The target was the VWFC domain-containing protein from Steinernema: MNVLIPLFFAVLVSAQAERSYLPGSWSAWTNVCTDVCGLCGTTVRIRRCLAGTCVGDVREDTKERCGPELCPFPRRTCCGSAKPGREGKHIVCVEPANA

The starting antibody Fv, with heavy (HC) and light (LC) chains each numbered sequentially: VH: EVQLQESGPSLVKPSQTLSLTCSVTGDSITRGKWSWIRKFPGNKLEYMGYISPDGDTYYHPSLKSRISITRDTSKNQHYLQLSSVTTEDTATYYCANLDKDYWGEGTLVTVSA VL: DIVLTQSPATLSVTPGDSVSLSCRASQSVDLLLHWYQQKSHESPRLLIKYVFILESGIPSRFSGSGSGTDFTLSINSVETEDFGMYFCQQGHGTTLTFGGGTKLEIK

The predicted pose of the binder on its target:
């Protein structure tokens, strides 16, 4: 009796594999923030080819802001339009509401 | 193609102010951080500071009372001023944008009586 | 400031040799560790960013490894064009700092 894998599951698995591991064997993506404070950085994600010939980039620059901790003196406290703001009990750099 | 070029005097007397200009072509200084870095005799590199897109500055604490980085966006130039120089400020001075790996050619400034 | 200690200070090799240059940080710099090359009478040039990401146009004989505080730049089969100074640079601390450099010279 033929084992039928649902077409929906096969499509999802193929899309995820195509994004992550085809045609070589990629590591998982690792996120790196380009600056550690002030919301001055953006997230870069990087990966390595572990085996075979990998198609795709080792690096992807995102637009996701990161590093929200306040910068210590003598650096500017927050970059750009970001300002000190509350996140729970902590003060971090946040974008203004209409930014 | 992006080019950075330092200009200014190559000889400065002690106690005077060292003033350098970085002229940038091929990209706008209103984007990214624009930095000054110097290389001392003996190949030691020191990051001096930057000016950011909104005009704010960062200065290394060891230089903070003596350094000023400014810009003229209409000329696409940024400037270094270092006051009260001594012979220990003798170095090759570079302007740079480290995020883009843009570097000027460097200019040797000698501080001597 | 975060201190970057590079060793050896000078490395004398014959073209074709494989070499490793060390950079050790006084505290963790995460993956914010980069490698520059500076040849005589030239400006610094970025080789590797984020420990192991090879910049465009840099030959594949260059590679980087490490994490946290201990980092290595490796050159497989050194070519004559590779001789010069190599600096590590960190962007994790409050002030960007450079290592003292390793001079790669012909034996």
């Amino acid at each position: 009796m033929n084992v039928l894998i649902p077409l929906f599951f096969a499509v999802l698995v193929s899309a995820q594999a195509e994004r992550s591991y085809l045609p070589g064997s990629w590591s998982a993506w690792t996120n790196v923030c380009t600056d550690v404070c002030g919301l001055c950085g953006t997230t870069v994600r990087i990966r390595r080819c572990l085996a075979g010939t990998c198609v795709g980039d080792v690096r992807e620059d995102t637009k996701e802001r990161c590093g929200p901790e306040l910068c210590p003196f003598p650096r500017r406290t927050c970059c750009g339009s970001a300002k000190p703001g509350r996140e729970g009990k902590h003060i971090v750099c946040v974008e203004p509401a209409n930014a | 193609e992006v080019q950075l070029q330092e200009s200014g005097p190559s000889l400065v007397k002690p106690s005077q102010t060292l003033s350098l200009t970085c002229s940038v072509t091929g990209d706008s200084i209103t984007r990214g951080k624009w930095s000054w870095i110097r290389k001392f005799p003996g190949n030691k590199l020191e990051y001096m500071g930057y000016i950011s897109p909104d005009g704010d500055t960062y200065y290394h604490p060891s230089l903070k009372s003596r350094i000023s980085i400014t810009r003229d966006t209409s000329k696409n130039q940024h400037y270094l001023q270092l006051s009260s120089v001594t012979t220990e400020d003798t170095a090759t001075y570079y302007c740079a944008n480290l995020d883009k790996d843009y570097w000027g050619e460097g200019t040797l400034v000698t501080v001597s009586a | 400031d975060i201190v970057l200690t590079q060793s050896p200070a000078t490395l004398s090799v014959t073209p074709g040799d494989s070499v490793s240059l060390s950079c050790r940080a006084s505290q963790s710099v995460d993956l914010l560790l980069h490698w520059y090359q500076q040849k005589s009478h030239e400006s610094p040039r970025l080789l590797i960013k984020y420990v192991f990401i090879l910049e465009s146009g840099i030959p594949s004989r260059f590679s980087g490894s490490g994490s946290g505080t201990d980092f290595t730049l490796s050159i497989n089969s050194v070519e004559t064009e590779d001789f010069g100074m190599y600096f590590c640079q960190q962007g994790h601390g409050t002030t960007l700092t450079f290592g003292g450099g390793t001079k790669l010279e012909i034996k």

All structures and binding effects here were computed, not measured.

## Round 1: LC H92W

LC His92, in CDR-L3, packed against target Val36. With H92W, computed binding went down sharply. No reliable pose emerged, perhaps because the indole needed more room than this spot offered.

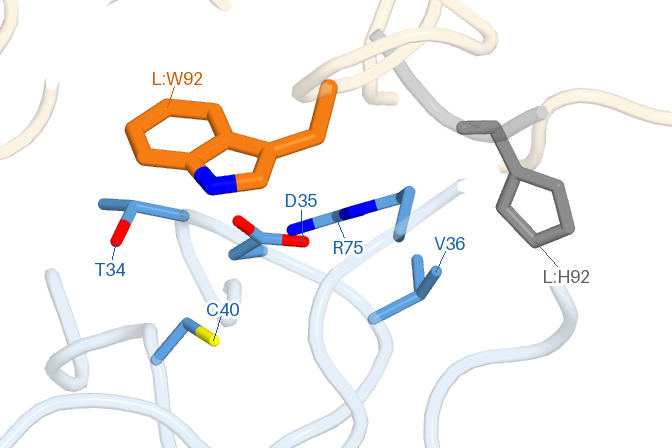
LC H92W overlaid on the earlier pose near target Val36, with the old side chain gray, the new orange and target residues blue. Each close-up shows one of several predicted models, with close polar atoms joined by dashes; only those that persist from model to model count as bonds in the text.

## Round 2: LC F52Y and I53K

In CDR-L2, Phe52 lay against target Ile46 and Arg48, and Ile53 against target Ile46, Val58 and Arg59. Combining F52Y with I53K sent computed binding far down. The complex could not be placed confidently. Lysine near target Arg59 may have been repelled, though the tyrosine hydroxyl could also have mattered.

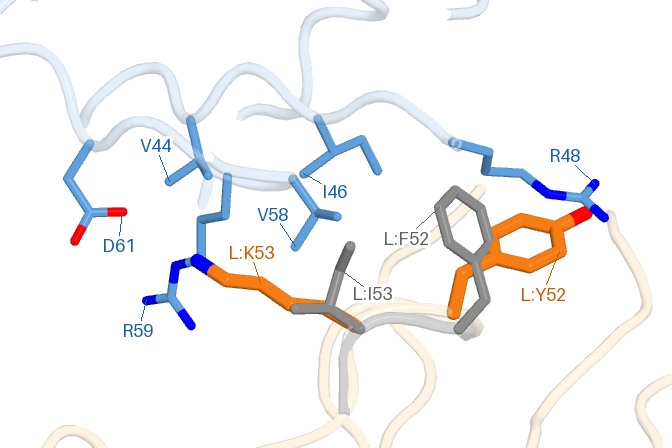
LC F52Y and I53K on the earlier pose, near target Ile46, Arg48 and Arg59.

## Round 3: HC K33Y and LC L32N

HC K33Y replaced a CDR-H1 lysine that formed a salt bridge with target Asp35, close to the like-charged target Arg75. LC L32N replaced a CDR-L1 leucine resting on target Val32. Computed binding fell steeply, and the pose became uncertain. Losing either the charge pair or the hydrophobic contact could explain that.

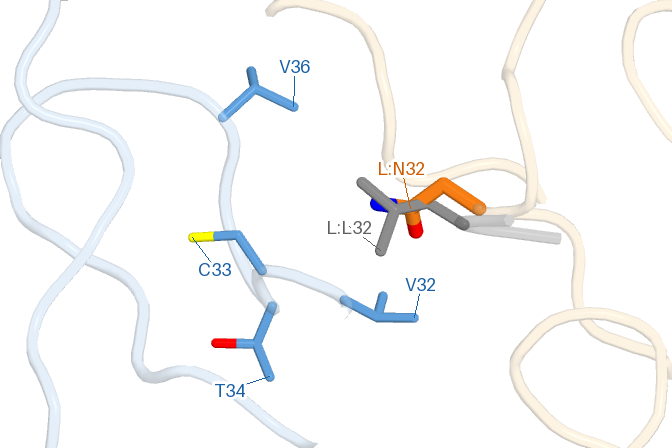
LC L32N on the earlier pose, beside target Val32 and Thr34.

## Round 4: LC T94Q

LC Thr94, in CDR-L3, only grazed target Pro72 and Arg75. T94Q lowered computed binding. No dependable pose was found, and such faint original contacts do little to explain the loss.

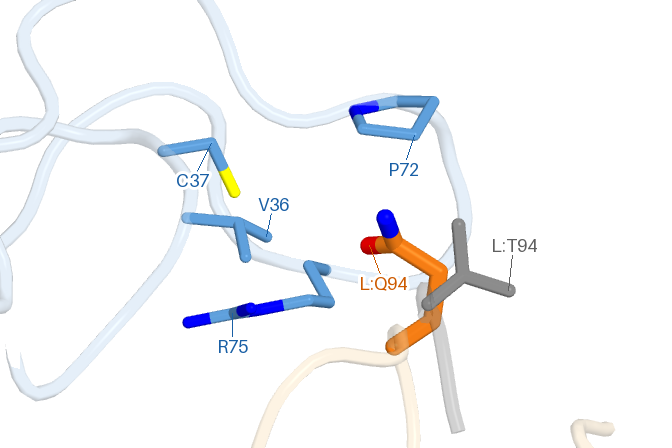
LC T94Q near target Pro72 and Arg75.

## Round 5: HC Y50E and LC L31Y

HC Tyr50, in CDR-H2, brushed target Arg75, while LC Leu31 packed against target Val32. Y50E and L31Y together brought a large drop in computed binding. The binding geometry was unresolved. Glutamate might have paired with the arginine, but removing one aromatic ring and adding another may have disturbed the fit.

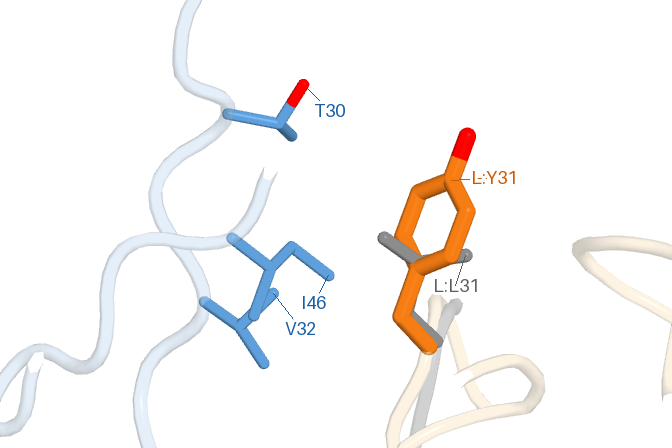
LC L31Y on the earlier pose, near target Thr30, Val32 and Ile46.

## Round 6: HC Y58L and LC D30G

HC Y58L changed a CDR-H2 tyrosine lying on target Pro74 and Arg75, and LC D30G changed a CDR-L1 aspartate with no stable target contact. Computed binding went up greatly, and this became the template.

HC Leu58 kept both contacts, LC Gly30 made no steady ones, and LC Thr94 now packed against target Arg75. Leucine may have fitted the proline ring and the arginine's aliphatic stem better, or glycine may have relaxed its loop. Neither substitution was tested alone.

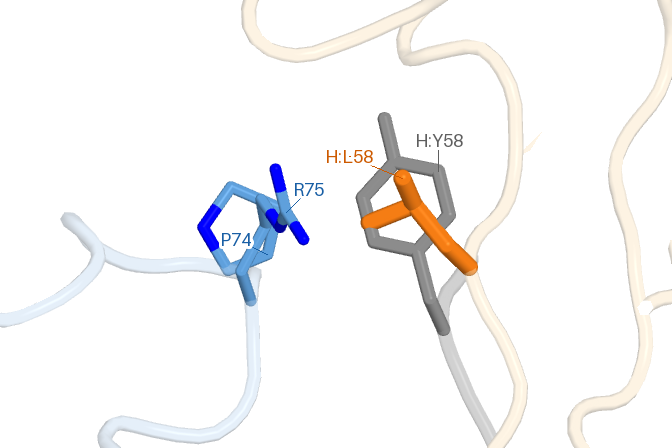
HC Y58L beside target Pro74 and Arg75.

## Round 7: HC L58Y and LC E55D

HC L58Y restored tyrosine where leucine touched target Pro74 and Arg75. LC E55D shortened a CDR-L2 glutamate that formed a salt bridge with target Arg59. Computed binding went down. HC Tyr58 held only Arg75, and LC Asp55 had no lasting contact, probably because it was one methylene too short to reach.

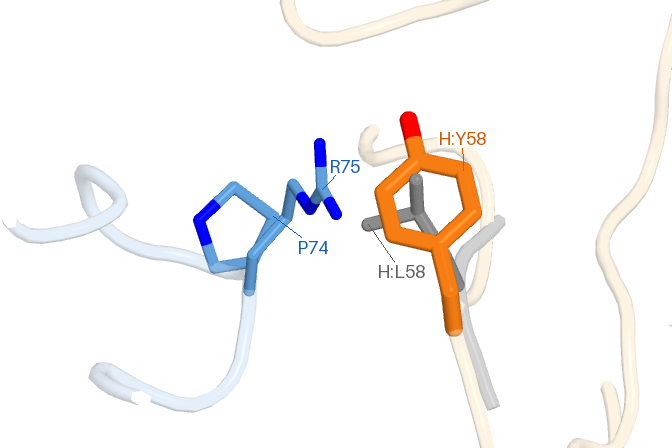
HC L58Y next to target Pro74 and Arg75.

## Round 8: HC L58D and LC Y50Q

HC L58D altered the same leucine over target Pro74 and Arg75, while LC Y50Q removed a CDR-L2 ring covering target Val32, Val44 and Ile46. The fall in computed binding was large, with no trustworthy pose. Both substitutions put polar groups against largely nonpolar surfaces, a plausible cause.

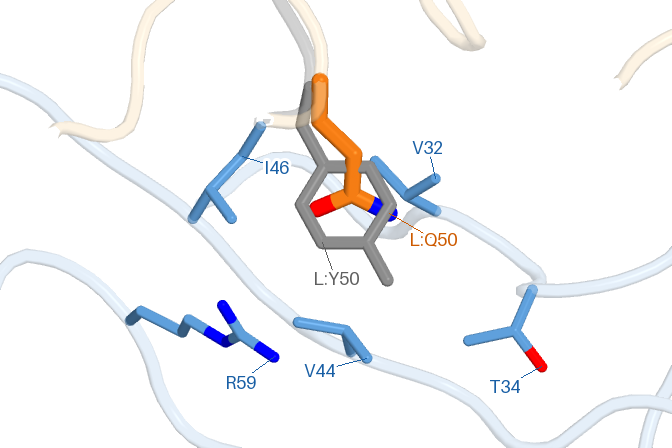
LC Y50Q on the earlier pose, near target Val32, Val44 and Ile46.

## Round 9: LC F52E and H92L

F52E replaced the LC ring on target Ile46 and Arg48, and H92L the LC histidine on target Val36. Computed binding dropped heavily, leaving the pose in doubt. Any attraction between glutamate and the arginine apparently could not offset the lost ring packing, the histidine's replacement, or both.

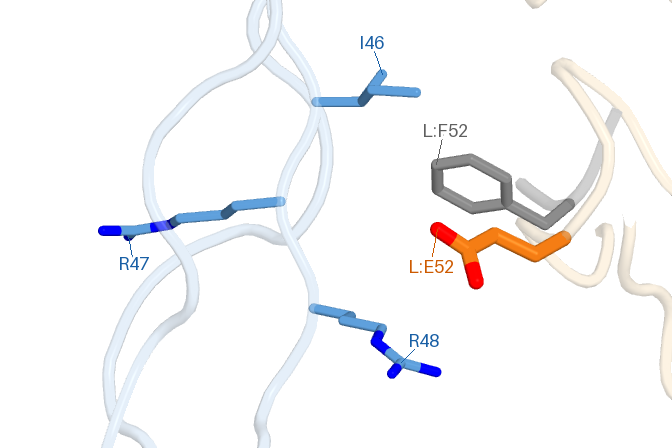
LC F52E near target Ile46, Arg47 and Arg48.

## Round 10: HC K33P and D56V

HC Lys33 and Asp56 formed salt bridges with target Asp35 and Arg76, respectively. Under K33P and D56V, computed binding went down a long way. No convincing complex was modelled. Neither new residue could form a salt bridge, and proline may also have distorted CDR-H1.

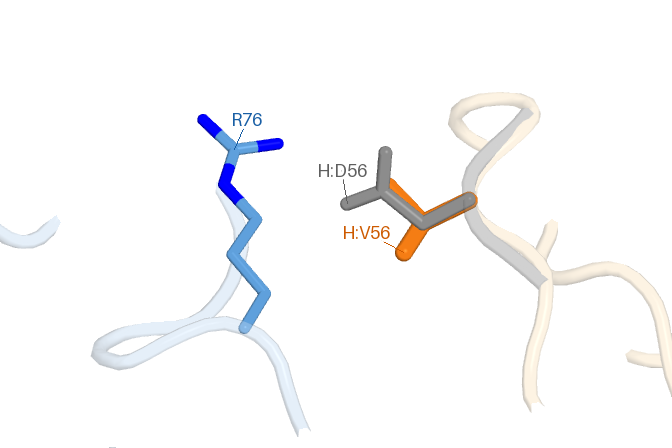
HC D56V on the earlier pose, beside target Arg76.

## Round 11: LC L32K and I53L

In the template, LC Leu32 lightly touched target Val32, Cys33, Thr34 and Val36, and LC Ile53 sat on target Ile46, Val58 and Arg59. L32K with I53L cut computed binding substantially.

LC Lys32 packed against target Val32 and Cys33 and hydrogen-bonded to the latter's backbone. LC Leu53 kept all three partners, and LC Leu31 gained target Thr30. However, packing was lost between HC Leu58 and target Pro74, LC His92 and target Val36, and LC Thr94 and target Arg75. The local gains may have shifted the antibody at the expense of those contacts.

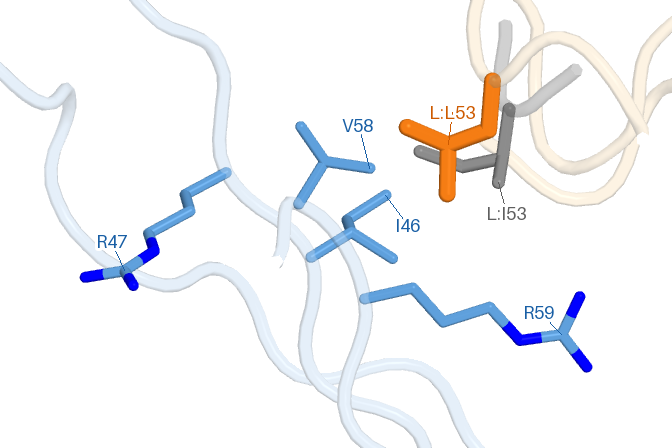
LC I53L among target Ile46, Val58 and Arg59.

## Round 12: LC T94D

LC Thr94 by now rested against target Pro74 and Arg75. T94D drove computed binding down markedly, and no pose was reliable. Since glutamine had also done worse here, the site may prefer threonine's compact, partly nonpolar shape to a more polar group, even one opposite in charge to the arginine.

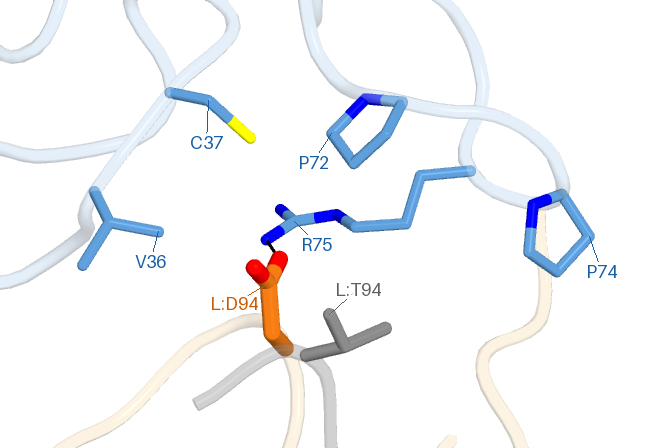
LC T94D near target Pro74 and Arg75.

## Round 13: LC I53V

I53V trimmed one carbon from the LC isoleucine contacting target Ile46, Val58 and Arg59. Computed binding went up, making this the new template. LC Val53 kept Ile46 and Arg59 but released Val58, while LC Phe52 gained target Arg47. The smaller side chain, still beta-branched, may have let CDR-L2 settle more comfortably.

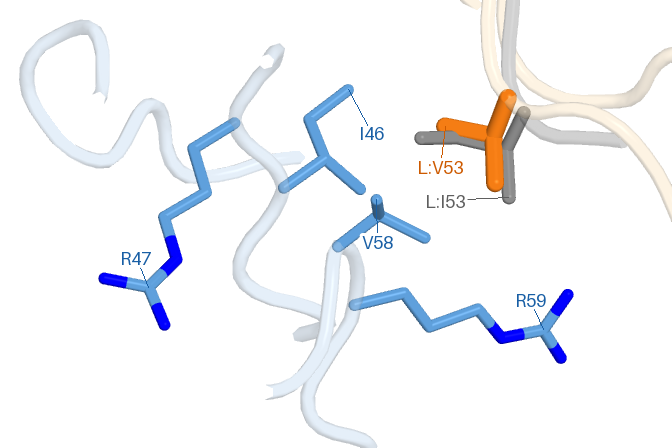
LC I53V near target Ile46, Arg47, Val58 and Arg59.

## Round 14: HC L58Y and LC H92E

HC L58Y again replaced the leucine on target Pro74 and Arg75, this time with LC H92E at the histidine on target Val36. Down went computed binding, by a wide margin.

HC Tyr58 only skimmed its two partners, and LC Glu92 packed against target Thr34 instead of Val36. LC Leu32 lost target Thr34, and LC Thr94 lost target Pro74. Both variants restoring tyrosine had weakened the Pro74 contact, hinting that leucine fitted better, though each carried a second substitution.

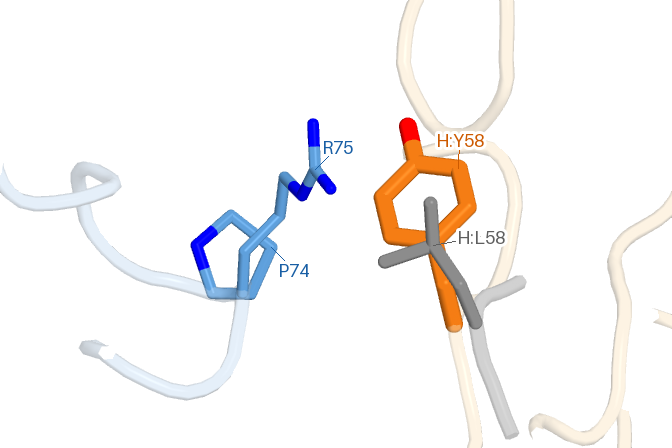
HC L58Y alongside target Pro74 and Arg75.

## Round 15: HC D54S and L58R

HC Asp54, initially paired with target Arg76, now just brushed target Gly80, while HC Leu58 covered target Pro74 and Arg75. D54S plus L58R reduced computed binding.

HC Ser54 still brushed Gly80. HC Arg58 formed a salt bridge with target Asp35 but packed against the like-charged Arg75, and HC Lys33 lost its own bridge to Asp35. LC Tyr50 gained target Arg59, while LC Phe52 lost target Arg47. The arginine seemingly just traded one salt bridge for another while adding repulsion.

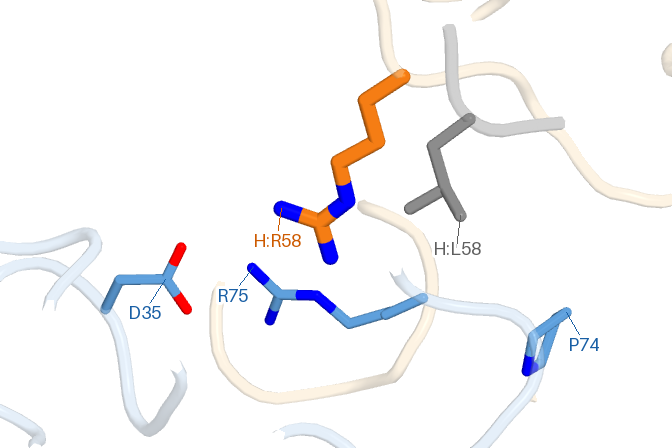
HC L58R near target Asp35, Pro74 and Arg75.

## Round 16: LC Y50R

LC Tyr50 spanned target Val32, Val44 and Ile46. With Y50R, computed binding went down severely and the pose was left undetermined. A positive charge probably suited this hydrophobic patch poorly, especially with target Arg59 nearby.

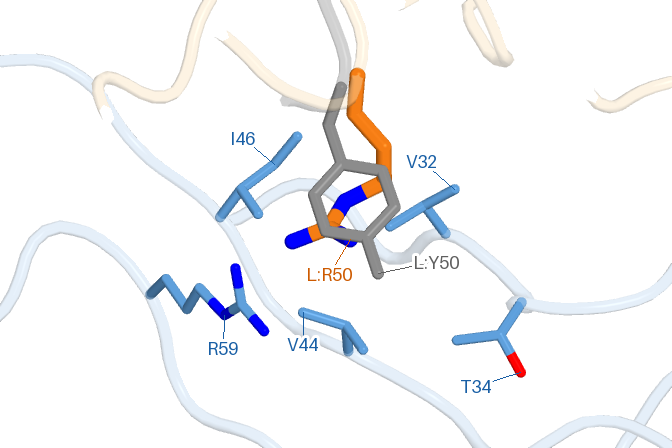
LC Y50R on the earlier pose, near target Val32, Val44, Ile46 and Arg59.

## What the predictions favored

The best design came from round 13 and carried HC Y58L, LC D30G and LC I53V. Its interface was confidently modelled, with computed binding far above the start.

Its sequence: VH: EVQLQESGPSLVKPSQTLSLTCSVTGDSITRGKWSWIRKFPGNKLEYMGYISPDGDTLYHPSLKSRISITRDTSKNQHYLQLSSVTTEDTATYYCANLDKDYWGEGTLVTVSA VL: DIVLTQSPATLSVTPGDSVSLSCRASQSVGLLLHWYQQKSHESPRLLIKYVFVLESGIPSRFSGSGSGTDFTLSINSVETEDFGMYFCQQGHGTTLTFGGGTKLEIK

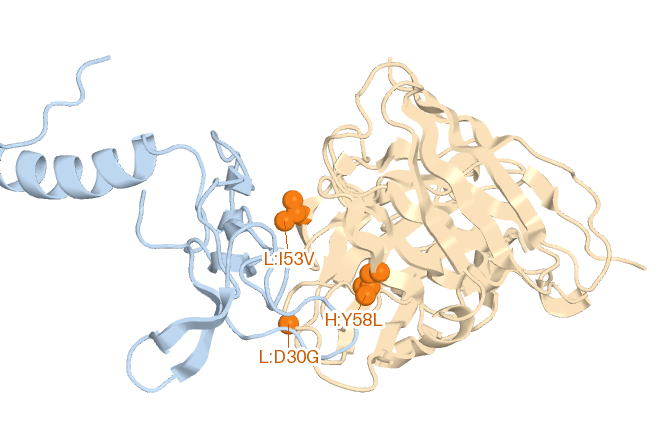
The final complex, with target pale blue, binder pale orange and substituted side chains as orange spheres.

The predictions favored nonpolar cover for the target's Val32, Val44 and Ile46 strand surface: leucines at LC 31 and 32, aromatic rings at LC 50 and 52, and a small valine at LC 53. Target Pro74 and Arg75 suited the compact HC Leu58 and LC Thr94, while LC His92 covered target Val36. Three salt bridges completed the interface: HC Lys33 to target Asp35, HC Asp56 to target Arg76, and LC Glu55 to target Arg59.

The predictions argued against removing or shortening those charged partners, adding bulk at LC 92, and putting charges at packing positions merely because a target arginine was close. The evidence was clearest at LC 50, 53, 92 and 94, where substitutions were tested singly.